Fitting a minibinder to a NifU C-terminal domain

A binder at this site must cover exposed hydrophobic side chains while accommodating the charged groups beside them. The target, a NIF system FeS cluster assembly NifU C-terminal domain-containing protein from Hyphomicrobiales, presents methionines, prolines and arginines across neighboring helices, strands and loops. Burying the nonpolar groups is generally favorable, whereas stripping water from a charge is costly unless a polar partner takes its place.

The target sequence: MTTLDSGGCPRSEGSSASEAETMRLILQAIAEARPGIQADGGDIEFLGLRGHRVEVRLTGKCLTCALAGQTLGAIRRRLMEALDQPVMVVPIME

The starting design, an 87-residue minibinder: SNFYYENYKNAAEAIEEAIEKIIAKKKKDKRRERFLKFLISYIDDGIRDYFEQHKKGKISKKYQKKTERFINRLKRQKRLIKRLLAQ

Structure prediction before any mutation:
């Protein structure tokens, strides 16, 4: 414990910073997809991250049709490449 | 690379878990039907993406056979889901 506490505000843990970057990229990918979803009469809401599963709520009539999987697949692919790790996007139907 | 392999593996595992939960509930309602139809759509998109990534050379030769096994598992899961919808 030399001067590390001398910063008066030492950086905490790297895993916490890594989790924050992961969250930021998830929120960014959802925000980028949202206008297209809204143009189709739906919406998307981030609900949480459970391990490698990004949980979202999809609303709107078109989101129960043949294109719903393509929409979540596109978000999944975007996140997989941005995070360089496996990602599953899971709709939560409430 | 291997993260495409891992992603298809994770998809097959997550879908298997979802199918098991649906079977365990036994109640057939509109929510169940919508979710099963979503799973089919999601599987179809994943298989289509696999062929696109394979064509682009994104799936290394080291992982091609392993990845194909998970794609075939997805195809089997789709057939099961269609049977559940037909009940």
């Amino acid at each position: 414990m030399t001067t590390l506490d001398s910063g008066g505000c030492p950086r905490s843990e790297g895993s916490s910073a890594s989790e924050a970057e992961t969250m930021r990229l998830i929120l960014q990918a959802i925000a980028e997809a949202r206008p297209g979803i809204q143009a189709d009469g739906g919406d998307i809401e981030f609900l949480g991250l459970r391990g490698h599963r990004v949980e979202v709520r999809l609303t709107g009539k078109c989101l129960t049709c043949a294109l719903a999987g393509q929409t979540l697949g596109a978000i999944r692919r975007r996140l997989m490449e941005a995070l360089d790790q496996p990602v599953m996007v899971v709709p939560i139907m409430e | 690379s291997n993260f495409y392999y891992e992603n298809y593996k994770n998809a097959a595992e997550a879908i298997e878990e979802a199918i098991e939960k649906i079977i365990a509930k036994k109640k057939k309602d509109k929510r169940r039907e919508r979710f099963l139809k979503f799973l089919i759509s999601y599987i179809d998109d994943g298989i289509r993406d696999y062929f696109e990534q394979h064509k682009k050379g994104k799936i290394s030769k080291k992982y091609q056979k392993k990845t194909e096994r998970f794609i075939n598992r997805l195809k089997r899961q789709k057939r099961l889901i269609k049977r559940l919808l037909a009940q």

All structures here are computed rather than measured, as is every verdict on whether an edit strengthens, weakens or maintains binding. Each round edits the incumbent, the best binder so far, and the edits carry forward only if the variant outranks it.

Round 1 tries A14->E/Y42->M. In the binder's first helix, A14 rests against target M88. In its second, Y42 touches target G69, L72 and M88 and hydrogen-bonds to the backbone of V89. The variant is predicted to associate far less readily than the incumbent. No reliable pose emerges. A larger, charged residue may fit poorly beside M88, but the round does not separate the edits.

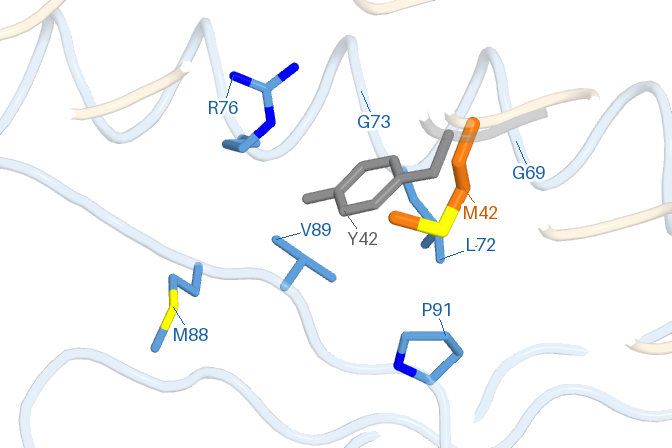
Y42->M near target L72, M88 and V89, with the old side chain gray, the new one orange and target residues blue. These views use one predicted model apiece and draw its polar contacts as dashes; the description keeps to bonds found in a majority of the models.

Round 2 makes F3->Q/N7->L/F38->S. In the first helix, F3 touches target M80 and D84, while N7 meets target R76 and M80 and hydrogen-bonds to the V87 backbone. In the second, F38 covers target A68, G69, L72 and P91. Predicted affinity falls sharply, and the binder cannot be placed with confidence. Losing aromatic bulk from nonpolar patches is a plausible cause, though no single edit can be blamed.

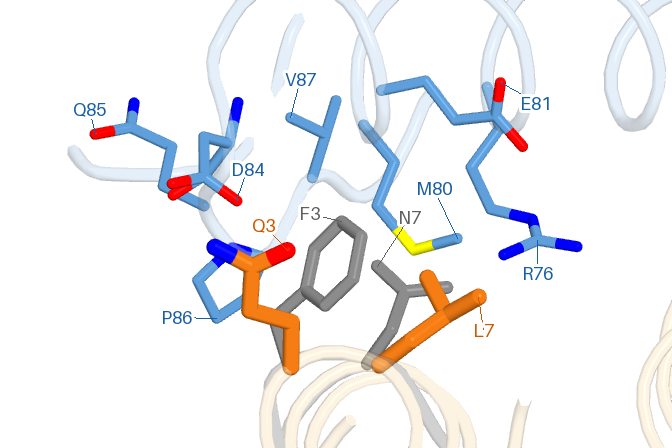
N7->L and F3->Q, overlaid on the earlier design's pose, near target R76, M80 and D84.

Round 3 tests D49->M, replacing a second-helix aspartate that forms salt bridges with target R76 and R77. Computed affinity is far down. The pose is uncertain, but a long nonpolar side chain probably makes a poor neighbor for these arginines.

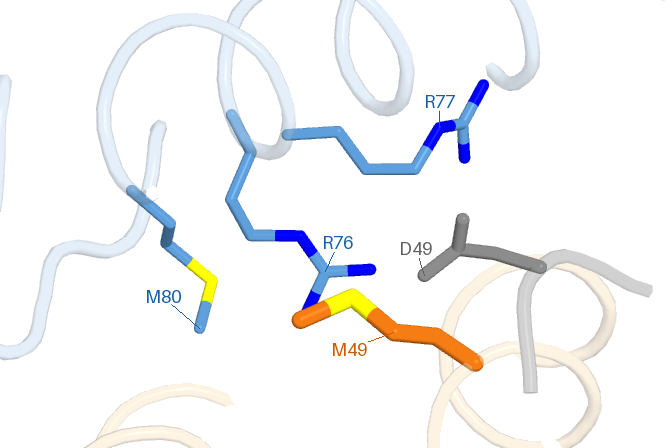
D49->M beside target R76, R77 and M80.

Round 4 pairs D45->N/R48->E in the second helix. D45 touches target Q70 and forms a salt bridge with R77, while binder R48 only grazes Q70. The variant is expected to bind less readily than the incumbent. It has no dependable pose, so the loss of the charge facing R77 is only a likely explanation.

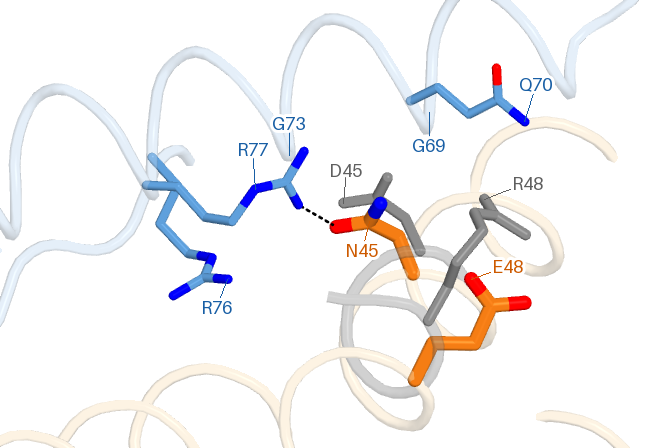
D45->N and R48->E near target Q70, G73 and R77.

Round 5 makes Y4->F/R48->S. In the first helix, Y4 lies against target M80 and hydrogen-bonds to E81; binder R48 brushes target Q70. Modelled affinity falls. F4 keeps the M80 contact but lacks the hydroxyl for the hydrogen bond, S48 has no lasting contact, and binder S41 gains packing against target A66. The missing hydroxyl may matter, but either edit could be responsible.

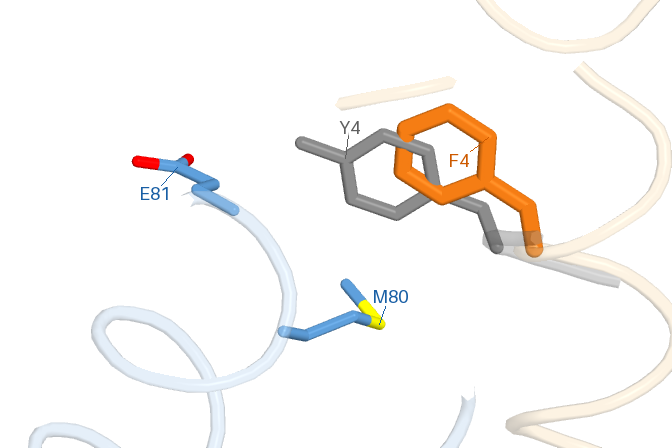
Y4->F beside target M80 and E81.

Round 6 tries D45->N/Q53->A. D45 pairs with target R77, whereas binder Q53, farther along the second helix, has no persistent target contact. Predicted affinity is down, and the pose is unresolved. D45->N has now fared poorly with different companions, which suggests that its charge is useful without proving it.

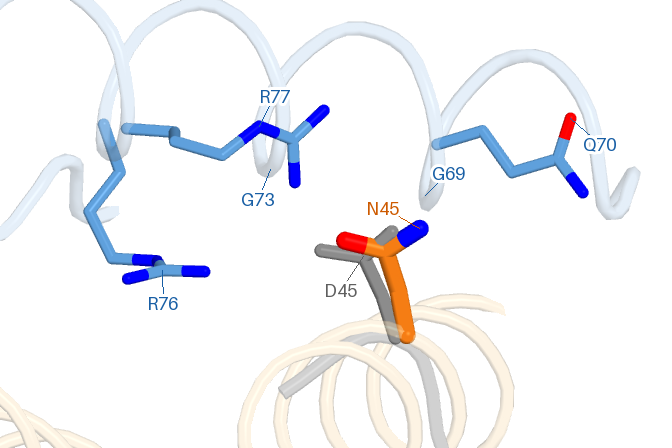
D45->N near target Q70, R76 and R77.

Round 7 combines F3->M/N7->H/D49->Q. F3 and N7 share target M80, and binder D49 pairs with target R76 and R77. The variant is predicted to associate less readily. With no trustworthy pose, the cause stays open, although altering the polar partners of R76 could contribute.

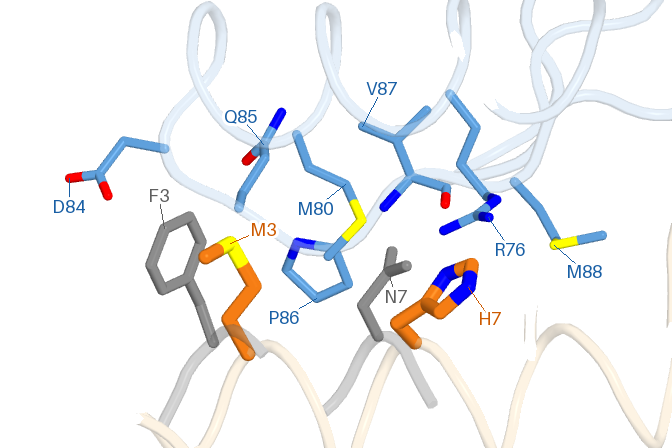
N7->H and F3->M near target R76, M80 and P86.

Round 8 makes A14->G/E17->D/Y42->E. A14 and Y42 both touch target M88, and E17, in the binder's first helix, forms a salt bridge with target R53. Expected affinity falls, and no clear pose results. Each edit has a possible cost: glycine loosens helices, aspartate has less reach, and glutamate brings charge to a nonpolar patch.

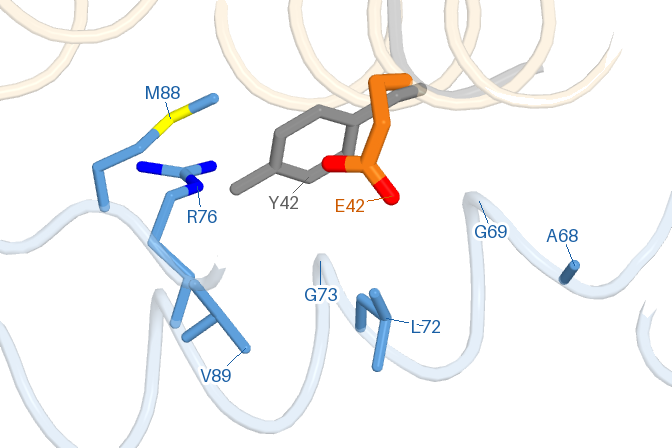
Y42->E, overlaid on the earlier design's pose, near target L72, M88 and V89.

Round 9 pairs I22->V/D49->E. I22, late in the first helix, has no stable target contact, while D49 bridges target R76 and R77. Computed affinity is far up, and the variant becomes the incumbent. E49 keeps those salt bridges. Binder V22 and K25 now meet target M93, and binder Y42 reaches target P91, although binder N7 loses its bond to target V87 and binder R34 leaves target T64. The binder may be settling better against the target's C-terminal stretch, but neither edit can claim the gain alone.

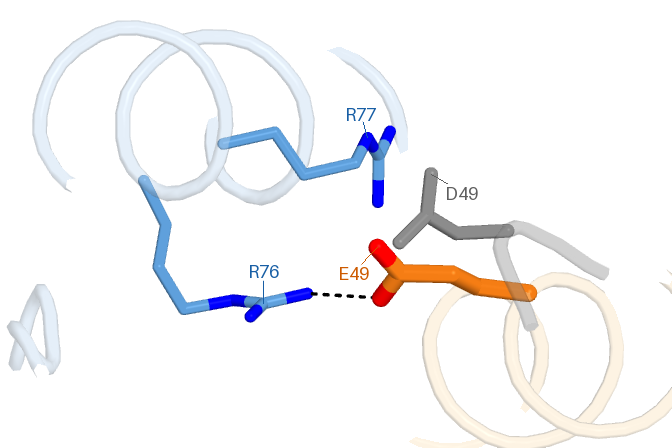
D49->E beside target R76 and R77.

Round 10 tests F35->L. In the incumbent, this second-helix ring spans target P91, I92 and M93. The variant is predicted to associate far less readily. L35 reaches only M93, and binder K25, F38 and Y42 lose contact with target M93, L58 and P91, respectively. Hydrophobicity alone seems insufficient here, and the broad ring probably helps seat its neighbors too.

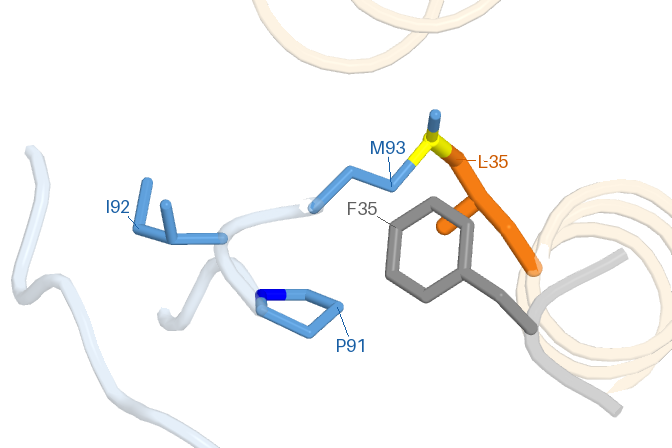
F35->L against target P91, I92 and M93.

Round 11 tests F38->M, where the ring sits among target L58, A68, G69, L72 and P91. Modelled affinity rises, and the edit joins the incumbent. M38 touches the same residues, while binder R31 loses contact with target E94. The contacts do not explain the gain, though flexible methionine may fit this nonpolar hollow more comfortably than a rigid ring.

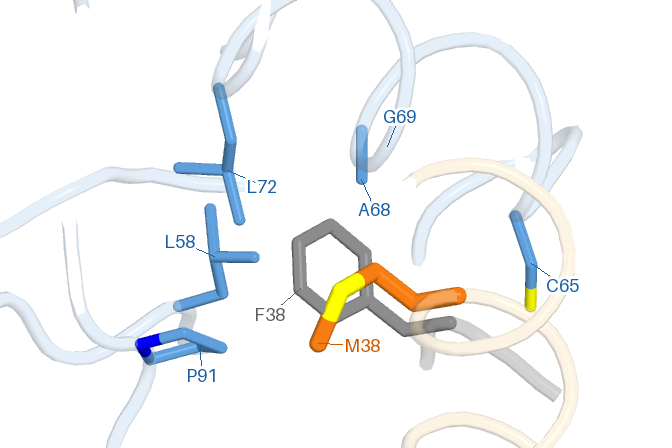
F38->M among target L58, A68, L72 and P91.

Round 12 tries Y42->M alone. The tyrosine now touches target L72, G73, M88, V89 and P91 and hydrogen-bonds to the V89 backbone. Predicted affinity is about flat, so Y42 stays. M42 retains only L72 and P91, while shifts elsewhere include a salt bridge gained between binder E49 and target R77. The hydrogen bond appears dispensable here. This casts suspicion on A14->E in round 1, although the background differs.

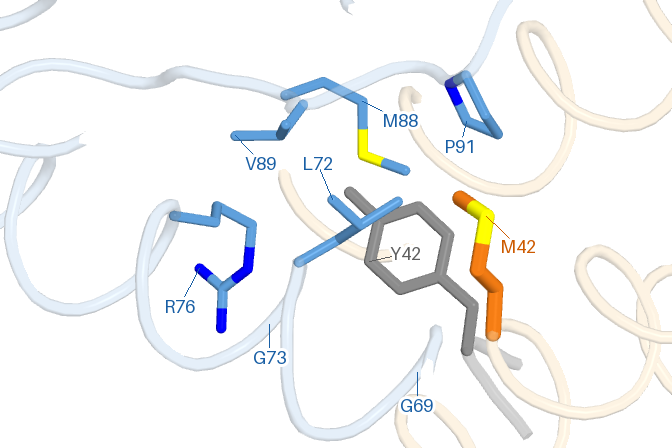
Y42->M near target L72, V89 and P91.

Round 13 makes E6->W/Y42->L. E6, in the first helix, rests on target P86, and binder Y42 covers the patch around target L72. The variant is expected to associate about as readily as the incumbent, which stays. W6 still touches just P86, and L42 keeps target L72 and P91. An aliphatic side chain again seems adequate at 42, and the pair shows no benefit from extra bulk at 6.

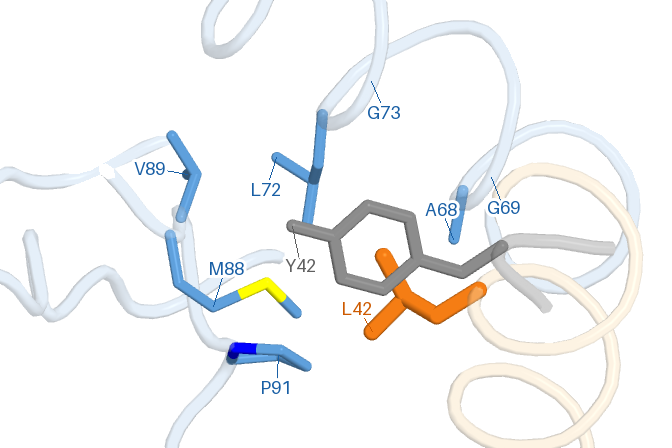
Y42->L near target L72, M88 and P91.

Round 14 pairs F35->K/K58->E. F35 lies across target P91, I92 and M93, while binder K58 sits in a loop without lasting target contact. Computed affinity falls steeply. K35 keeps M93 and forms a salt bridge with target E94, but gives up P91 and I92; E58 remains uninvolved. Together with round 10, this suggests that a new charge pair cannot replace the ring's packing, though the loop edit may contribute.

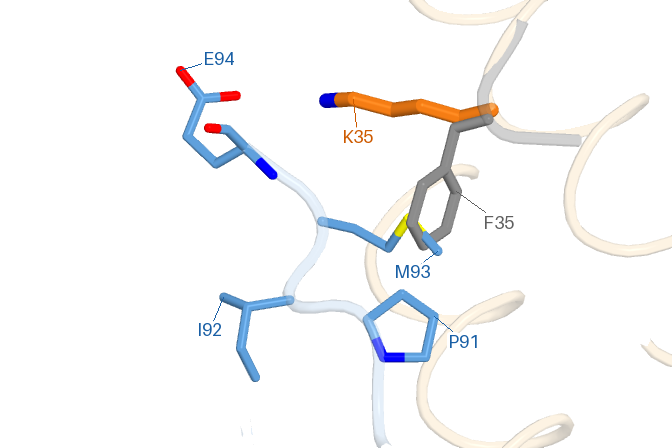
F35->K beside target P91, I92, M93 and E94.

Round 15 combines F3->V/L39->Q/G46->S. F3 touches target M80, Q85 and P86. In the binder's second helix, L39 skims target P91, and binder G46 has no regular partner. Modelled affinity is roughly unchanged, and the edits are dropped. V3 keeps only M80, while Q39 and S46 remain peripheral. These positions appear tolerant, unless opposing effects cancel.

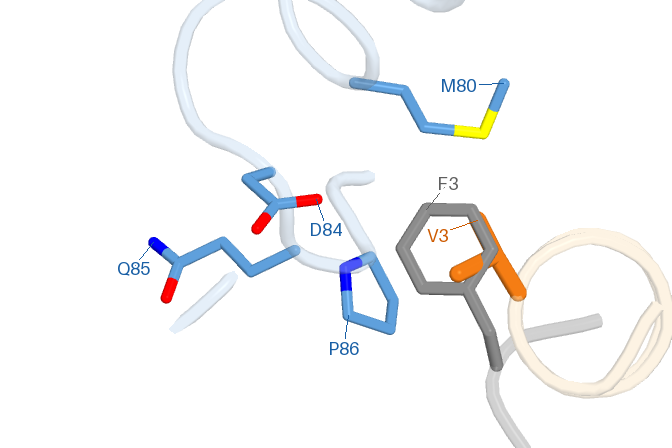
F3->V near target M80, Q85 and P86.

Round 16 tests E17->Q at the salt bridge with target R53. The variant is predicted to associate less readily. Q17 hardly reaches R53, although binder K25 gains a hydrogen bond to the backbone of target E94. Because glutamine is close to glutamate in size, the missing charge is the likely cause.

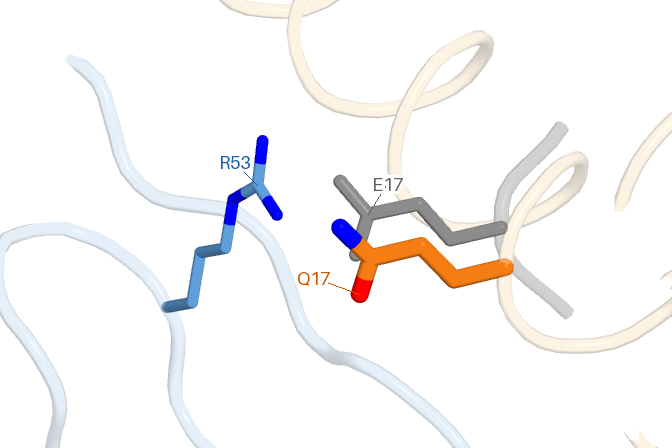
E17->Q beside target R53.

Round 17 makes F3->M/N7->S/E49->D. F3 covers target M80, Q85 and P86. Binder N7 touches M80 and hydrogen-bonds to target R76, while binder E49 pairs with R76 and leans on R77. Predicted affinity rises, and all three edits enter the incumbent. M3 adds target D84, S7 keeps the hydrogen bond and adds P86, and D49 preserves the arginine contacts. Binder N10 now bonds to the P86 backbone, and binder I15 meets target M88. A closer fit of the first helix is plausible, but the credit belongs to the set.

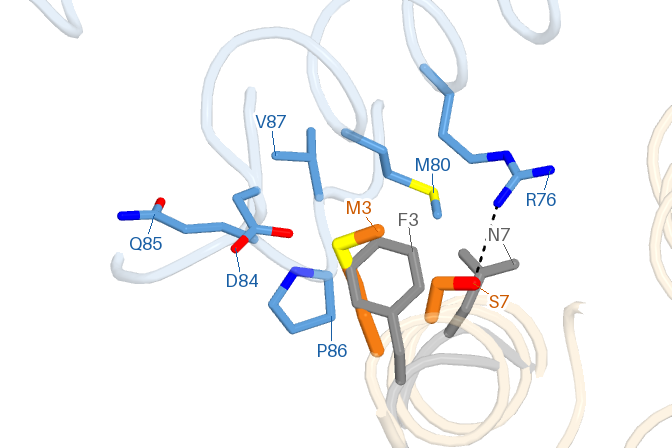
F3->M and N7->S near target R76, M80, D84 and P86.

Round 18 tries E6->D/Y8->F/E17->I in the first helix. E6 touches target P86, Y8 grazes target R76, and E17 pairs with target R53. Computed affinity is down. D6 and F8 keep their predecessors' contacts, while I17 trades the salt bridge for packing against target V90. Binder M3, S7 and N10 lose hold of P86. The lost charge is a likely contributor, in keeping with round 16.

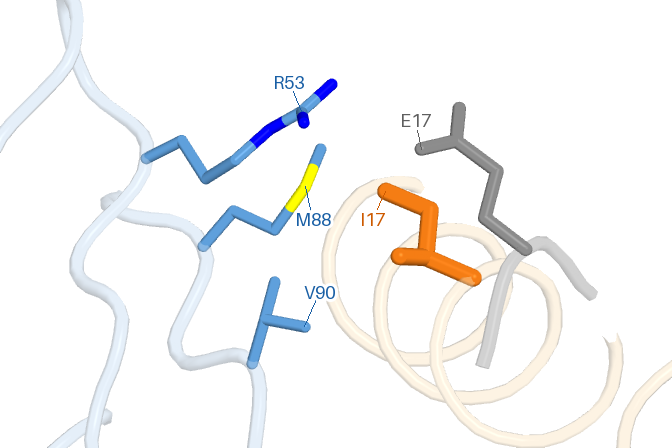
E17->I near target R53, M88 and V90.

Round 19 tests D49->T, where the aspartate pairs with target R76 and rests against R77. The variant is predicted to associate about as readily as the incumbent, so D49 stays. T49 loses the salt bridge but still touches R77 and now hydrogen-bonds to it. Set beside methionine in round 3, this suggests that polarity matters more here than a full charge.

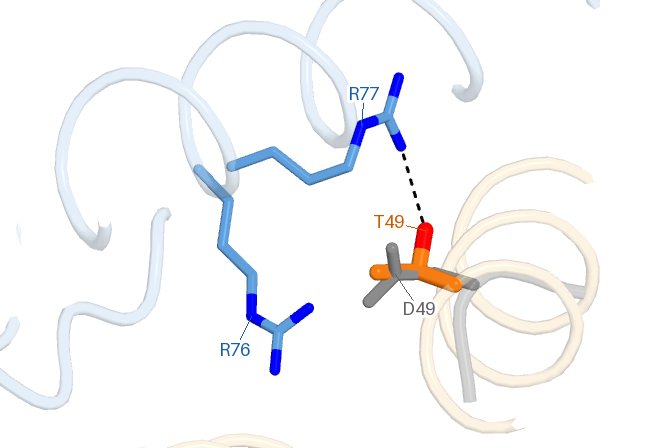
D49->T beside target R76 and R77.

The best design overall is the round 17 variant, predicted to bind far better than the start. It carries F3->M/N7->S/I22->V/F38->M, with position 49 back at aspartate, and its interface is modelled with confidence.

Its sequence: SNMYYESYKNAAEAIEEAIEKVIAKKKKDKRRERFLKMLISYIDDGIRDYFEQHKKGKISKKYQKKTERFINRLKRQKRLIKRLLAQ

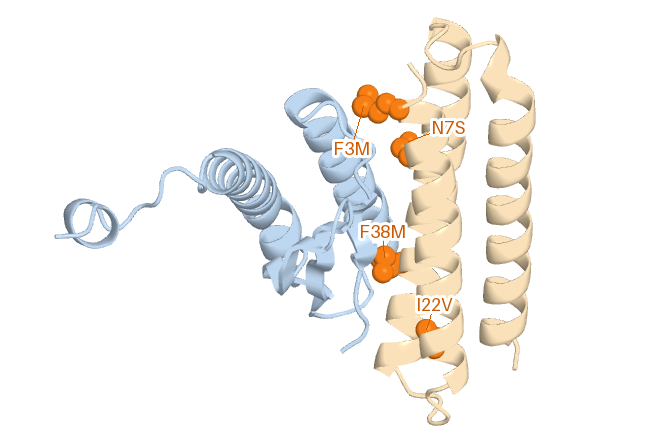
The whole final complex, with the target pale blue, the binder pale orange and side chains that differ from the start as orange spheres.

The predictions favor a nonpolar center on the binder's second helix: phenylalanine at 35 across target P91, I92 and M93, methionine at 38 against target L58 and A68, and tyrosine, methionine or leucine at 42 beside target L72. On the first helix, they favor methionine at 3 and serine at 7 around target M80 and P86, and valine at 22 against target M93, although these preferences come only from combined edits.

Around that center, the predictions favor polar partners for the target's arginines: glutamate at binder position 17 for R53, probably aspartate at 45 for R77, and an acid or a small hydrogen-bonding residue at 49 beside R76 and R77. They argue against replacing the ring at 35, removing the charge at 17, or placing methionine at 49. More tentatively, they favor keeping tyrosine at 4 and alanine at 14, and avoiding a small polar residue at 38 or a charge at 42.